# Mutations at the interface of a minibinder and a TfoX/Sxy family protein

The starting design was a helical minibinder of 67 residues, set against a TfoX/Sxy family protein from Hyphomicrobiales. All structures and effects on binding described here were computed, not measured.

Target: MLDEDFLFEVFGPFGRVRLKRMFGGRAIYLDGLVVALEIGEVVYLKADAVTEDAFRDEGLDQFVYEAKGRVVRLPYWRCPEAAFDDAEALRPWIERARGASLRAEAAKAAKGPPKPRGPAKRPKSKTTPGSGQPTA

Starting design: RSLLEELADRLFAARSDEEADRVLAAGWERIDFTMETFDRLLERAERIGQVEAFLRRLKRFVSNLPQ

Binder helix 2 laid Trp28 against target Lys20, Met22 and Ala27, and Phe33 in the following loop hydrogen-bonded to target Phe23, backbone to backbone. Helix 3 covered target Phe23, Tyr65 and Lys68. Helix 4 ran along the target from Arg70 to Tyr76, and the binder's tail reached target Tyr29, Val34 and Lys108. Each round mutated the best design so far, called the parent.

## Round 1: proline in place of Met35, glutamate in place of Val51

Met35, in helix 3, rested on target Phe23, and Val51, in helix 4, on target Arg70. With both replaced, computed binding went down, and the parent was kept. Glu51 formed a salt bridge with target Arg70, but Pro35 only grazed target Tyr65, and binder Phe38 left target Phe23. The ion pair probably did not make up for the lost nonpolar packing.

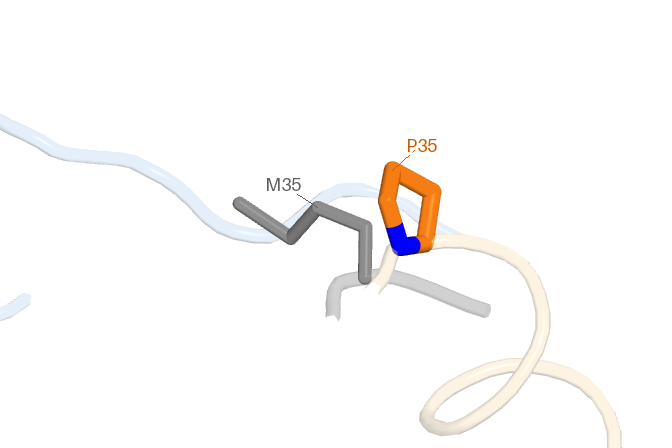
Proline in place of Met35, with the parent overlaid on the new pose; old side chains are gray, new ones orange and target residues blue, though none is near enough to appear here. Throughout, dashed lines are the polar contacts of just the one model drawn; a bond that most other predictions lack is treated as absent in the text.

## Round 2: arginine in place of Trp28, glutamate in place of Ile48

Trp28 lay against target Lys20, Met22 and Ala27, whereas Ile48, in helix 3, had no lasting target contact. The modelled interaction became stronger, and this variant became the parent. Arg28 still packed against target Lys20 and Met22, while Glu48 stayed off the interface. Arginine's long chain can supply nonpolar surface, but its charge sat near a like-charged lysine, so the contacts did not explain the gain.

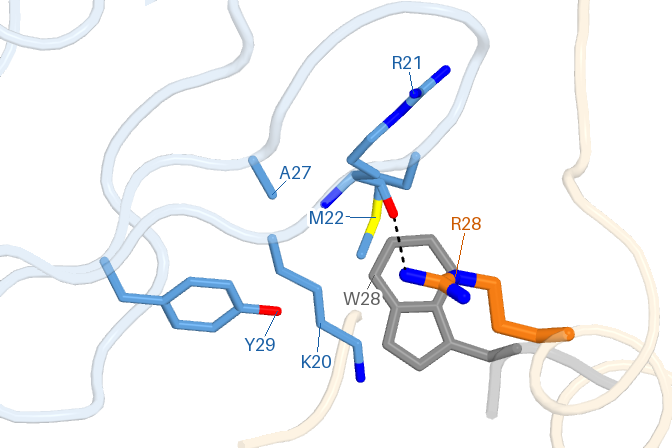
Arginine in place of Trp28, with target Lys20, Arg21, Met22, Ala27 and Tyr29.

## Round 3: tyrosine in place of Met35, aspartate in place of Ser63

In the new parent, Met35 touched target Phe63. Ser63, in helix 4, met target Pro75 and made a backbone hydrogen bond to target Lys46. Computed binding fell sharply, and the variant could not be placed reliably. A rigid ring may have fitted poorly where flexible methionine lay, or aspartate may have unsettled the helix end.

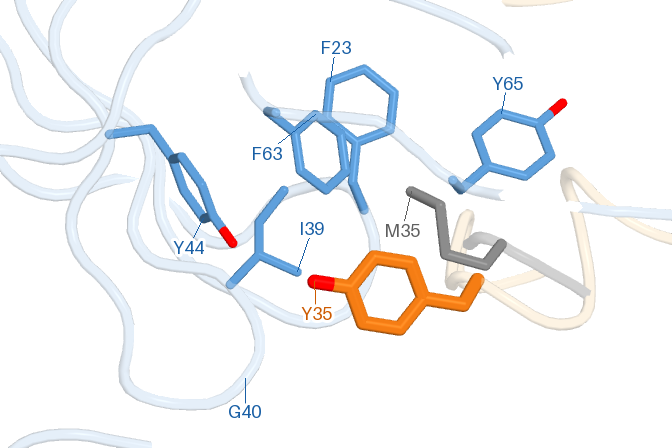
Tyrosine in place of Met35, with target residues including Phe23, Phe63 and Tyr65.

## Round 4: lysine in place of Glu43, serine in place of Val62

Glu43, in helix 3, leaned on target Lys68, and Val62, in helix 4, sat among target Phe23, Leu74 and Tyr76. The pair made the modelled interaction much weaker, leaving no dependable binding geometry. Repulsion between the lysines and a polar hydroxyl in a hydrophobic cluster were both plausible causes.

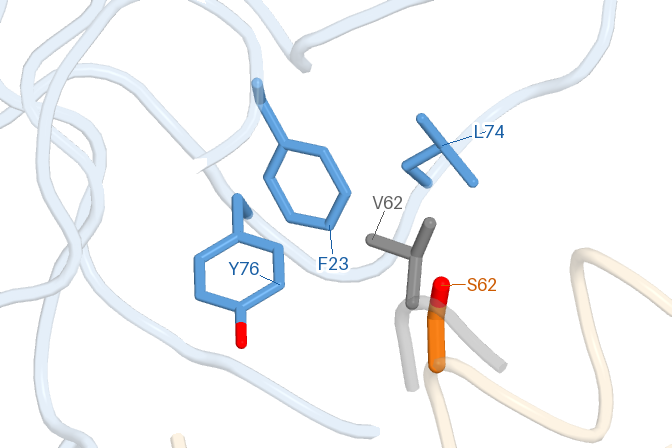
Serine in place of Val62, overlaid on the parent's pose, with target Phe23, Leu74 and Tyr76.

## Round 5: tryptophan in place of Phe33, aspartate in place of Leu55

Phe33 both packed against and hydrogen-bonded to target Phe23, while Leu55, in helix 4, covered target Arg70 and Val72. A large drop in computed binding followed, and the binder's position became uncertain. Burying aspartate against valine was probably costly, although the larger ring in the loop could also have contributed.

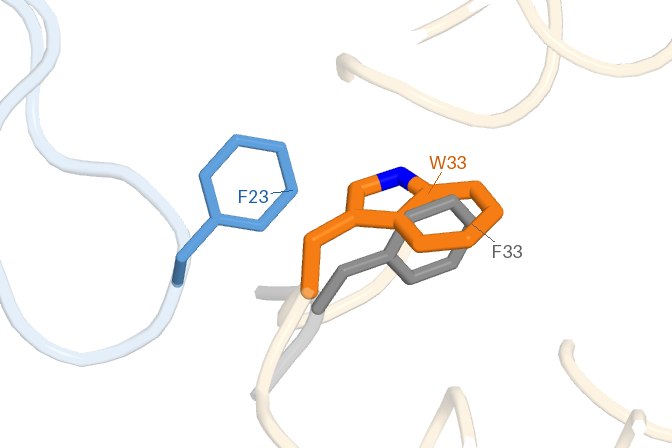
Tryptophan in place of Phe33, beside target Phe23.

## Round 6: glutamine in place of Glu46, tryptophan in place of Phe61

Glu46, in helix 3, contacted target Lys68, and Phe61, in helix 4, contacted target Phe23. The modelled interaction weakened greatly. The binder shifted, leaving Gln46 without a steady partner and Trp61 just brushing target Phe23. Added bulk or the loss of a charge near the lysine may have displaced it.

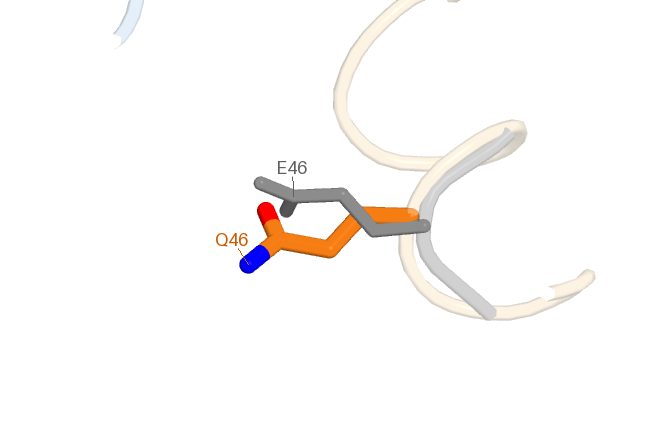
Glutamine in place of Glu46, with the parent overlaid on the new pose and no target residue near enough to draw.

## Round 7: aspartate in place of Met35, arginine in place of Leu65

Met35 rested on target Phe63, and Leu65, in the tail, on target Met22, Phe23 and Val34. Computed binding went down steeply, and no convincing complex emerged. Both mutations brought charges to nonpolar surfaces, which would likely offer little compensation for shedding water.

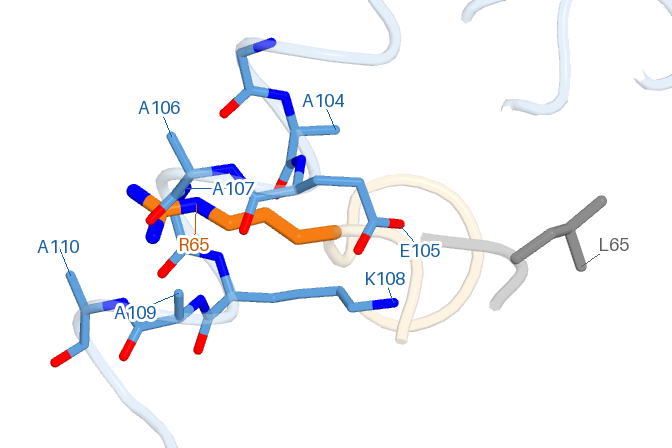
Arginine in place of Leu65, overlaid on the parent's pose, with target residues Arg103 to Ala110.

## Round 8: glycine in place of Val51, alanine in place of Lys59, glutamate in place of Ser63

Along helix 4, Val51 touched target Arg70, and Ser63 met target Lys46 and Pro75. Lys59 lay across target Val72 and Leu74 and hydrogen-bonded to the backbone of target Arg73. The result was a weaker modelled interaction. Glu63 preserved serine's contacts, but Gly51 lost its partner and Ala59 scarcely reached the target, suggesting that the shortened side chains gave up useful packing.

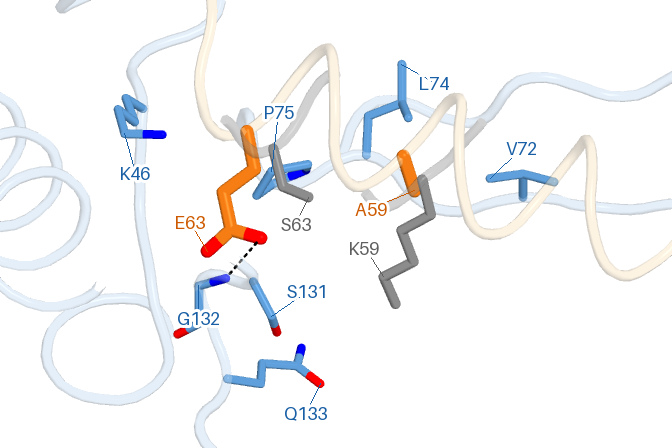
Glutamate in place of Ser63 and alanine in place of Lys59, with target residues including Lys46, Val72, Leu74 and Pro75.

## Round 9: alanine in place of Leu58, leucine in place of Gln67

Leu58, in helix 4, pressed against target Tyr65, while the terminal Gln67 skimmed target Arg18, Lys20, Tyr29 and Gly32. Computed binding was far lower, with no trustworthy placement. Losing leucine's cover of the aromatic ring seemed the likelier cause, though neither mutation was tried alone.

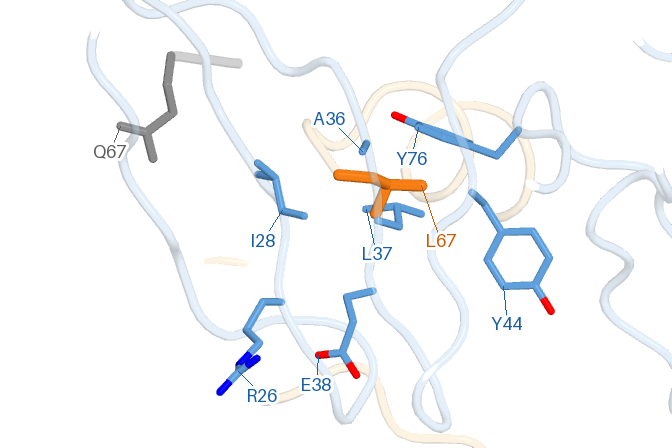
Leucine in place of Gln67, overlaid on the parent's pose, with target residues including Arg26, Leu37 and Tyr76.

## Round 10: valine in place of Met35, glutamine in place of Asn64

Met35 contacted target Phe63, and Asn64, in the tail, contacted target Lys108. The modelled interaction became much weaker, and the arrangement of the complex was unresolved. Both mutations conserved polarity, so shape may have mattered: valine, for instance, lacks methionine's reach.

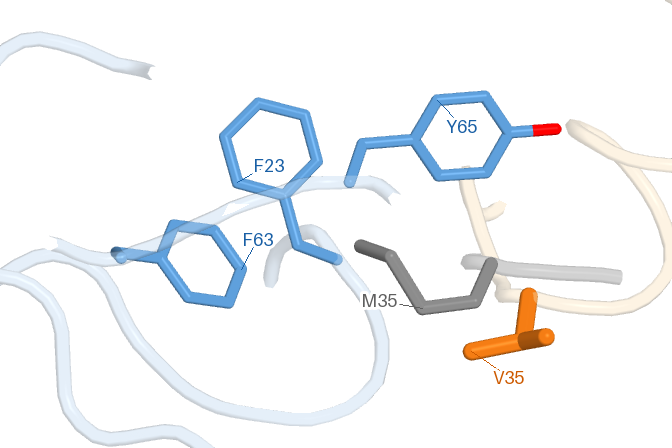
Valine in place of Met35, overlaid on the parent's pose, with target Phe23, Phe63 and Tyr65.

## Round 11: alanine in place of Leu42, valine in place of Lys59

In the parent, still that of round 2, Leu42 of helix 3 touched target Ala67 and Lys68, and Lys59 spanned target Val72 to Leu74. Computed binding went up, and both mutations were carried forward. Ala42 made only light contact, Val59 packed against target Leu74 without lysine's hydrogen bond, and binder Phe38 gained target Met22. Smaller side chains may have let the helices settle, with valine retaining packing that alanine at position 59 had largely lost.

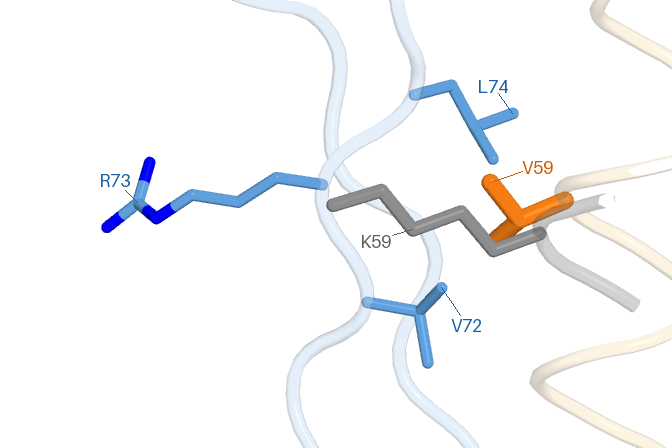
Valine in place of Lys59, with target Val72, Arg73 and Leu74.

## Round 12: asparagine in place of Arg28 and of Glu46, aspartate in place of Glu52

Besides packing against target Lys20 and Met22, Arg28 now hydrogen-bonded to target Tyr29 and the backbone of target Arg21. Glu46 formed a salt bridge with target Lys68, and Glu52, in helix 4, grazed target Arg70. Together, the mutations weakened the modelled interaction. Asp52 gained a salt bridge to target Arg70, but Asn46 kept only packing and Asn28 hardly reached target Met22. The lost reach and charge pairing probably outweighed the new bridge.

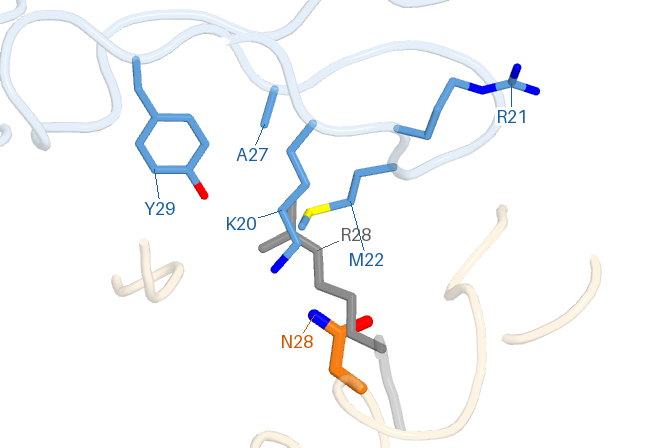
Asparagine in place of Arg28, with target Lys20, Arg21, Met22, Ala27 and Tyr29.

## Round 13: valine in place of Leu7 and of Thr37, aspartate in place of Glu43

Leu7, in helix 1, and Thr37, in helix 3, had no persistent target contact, while Glu43 lay against target Lys68. Computed binding rose, making this the new parent. Asp43 added a salt bridge to that lysine, and neither valine engaged the target. The shorter acid may have positioned its charge better, although indirect effects of the valines could not be excluded.

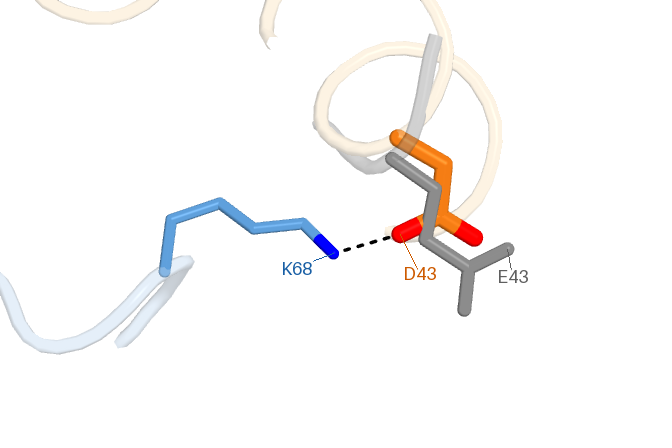
Aspartate in place of Glu43, beside target Lys68.

## Round 14: glutamate in place of Asp43, alanine in place of Val51

Asp43 paired with target Lys68, and Val51 touched target Lys68 and Arg70. The modelled interaction was essentially unchanged, and the parent was retained. Target Lys68 lost its salt bridges to binder positions 43 and 46, but Glu46 paired with target Arg70 instead, and Ala51 still contacted that arginine. The exchange suggested that these ion pairs could rearrange at little cost.

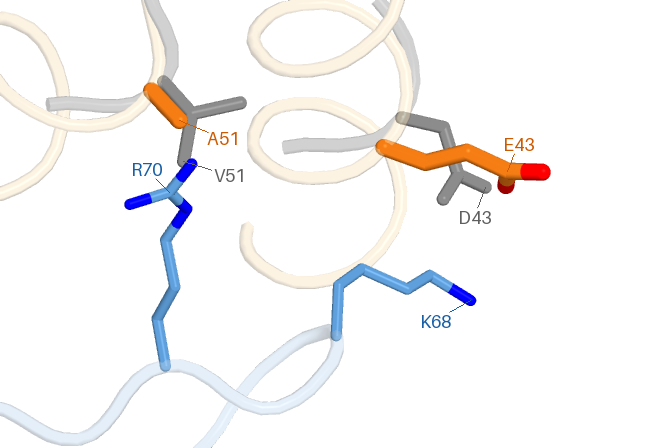
Alanine in place of Val51 and glutamate in place of Asp43, with target Lys68 and Arg70.

## Round 15: glutamine in place of Arg28, isoleucine in place of Leu65

Arg28 engaged target Lys20, Arg21, Met22 and Tyr29, and Leu65 rested on target Met22 and Val34. Computed binding dropped far below the parent's. Gln28 kept the packing but not the hydrogen bonds, while Ile65 lost target Val34 and gained a backbone hydrogen bond to target Tyr29. Either loss may have contributed, though the contacts only partly explained so large a fall.

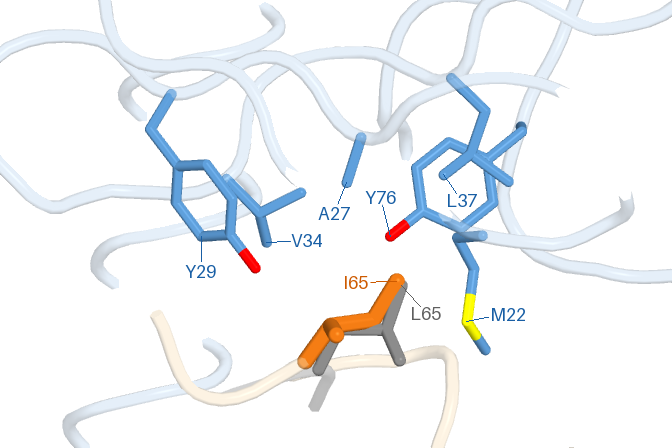
Isoleucine in place of Leu65, with target residues including Met22, Tyr29 and Val34.

## Round 16: lysine in place of Arg28, proline in place of Leu58

Arg28 hydrogen-bonded to target Arg21 and Tyr29, and Leu58 covered target Tyr65. The modelled interaction was far weaker, and no reliable complex was obtained. Proline probably disrupted helix 4, and lysine may have been unable to reproduce arginine's hydrogen bonds.

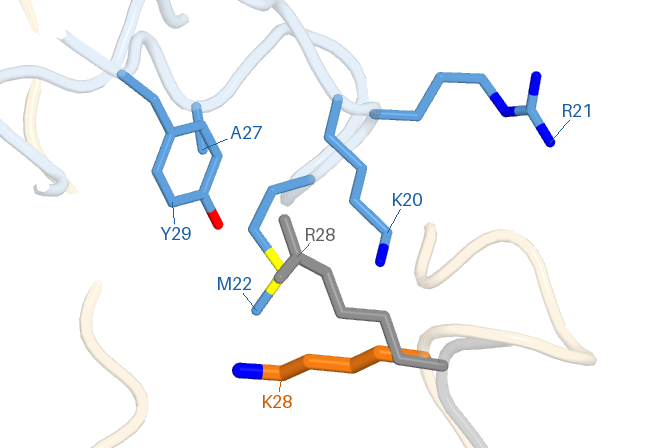
Lysine in place of Arg28, overlaid on the parent's pose, with target Lys20, Arg21, Met22, Ala27 and Tyr29.

## Round 17: phenylalanine in place of Glu46, isoleucine in place of Phe61, histidine in place of Gln67

Glu46 paired with target Lys68, and Phe61 touched target Met22. Gln67 lay against target Arg18 and Tyr29 and hydrogen-bonded to the backbone of target Gly32. Computed binding went down by a wide margin, leaving the binder's placement in doubt. Removing the acid, the aromatic ring or the terminal amide could each have been responsible.

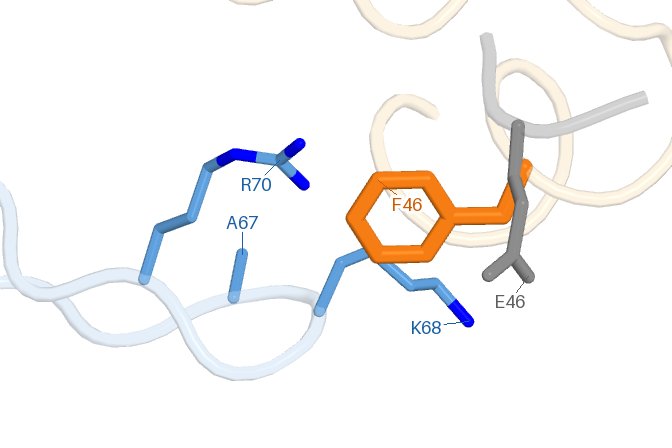
Phenylalanine in place of Glu46, overlaid on the parent's pose, with target Ala67, Lys68 and Arg70.

## The final design and what the predictions favored

The round 13 design was best overall, with a confidently modelled interface and computed binding far above that of the start. It carried the new residues Val7, Arg28, Val37, Ala42, Asp43, Glu48 and Val59.

Final design: RSLLEEVADRLFAARSDEEADRVLAAGRERIDFTMEVFDRLADRAEREGQVEAFLRRLVRFVSNLPQ

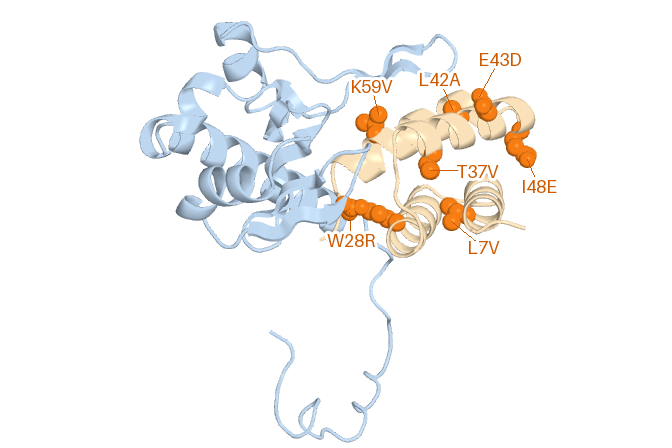
The final complex, with the target pale blue, the binder pale orange and side chains that differ from the start as orange spheres.

Because mutations always came in groups, preferences at single positions remained inferences. The predictions favored a hydrophobic center, with binder Phe33, Met35, Phe38, Leu58, Phe61, Val62 and Leu65 covering target Met22, Phe23, Val34, Tyr65 and Tyr76, and binder Leu55 against target Val72. Around it, they favored acids facing the target's basic residues: binder positions 43 and 46 at target Lys68, and binder Asp21, Glu29 and Asp32 at target Lys108, Lys20 and Arg21, respectively. Binder position 28 was best served by arginine, which both packed and hydrogen-bonded, while small nonpolar side chains sufficed at 42, 51 and 59.

The predictions disfavored variants that put charged or polar groups in the hydrophobic center, changed the size or branching of its side chains, removed the acid at binder position 43 or 46, or introduced proline or glycine into the contacting helices.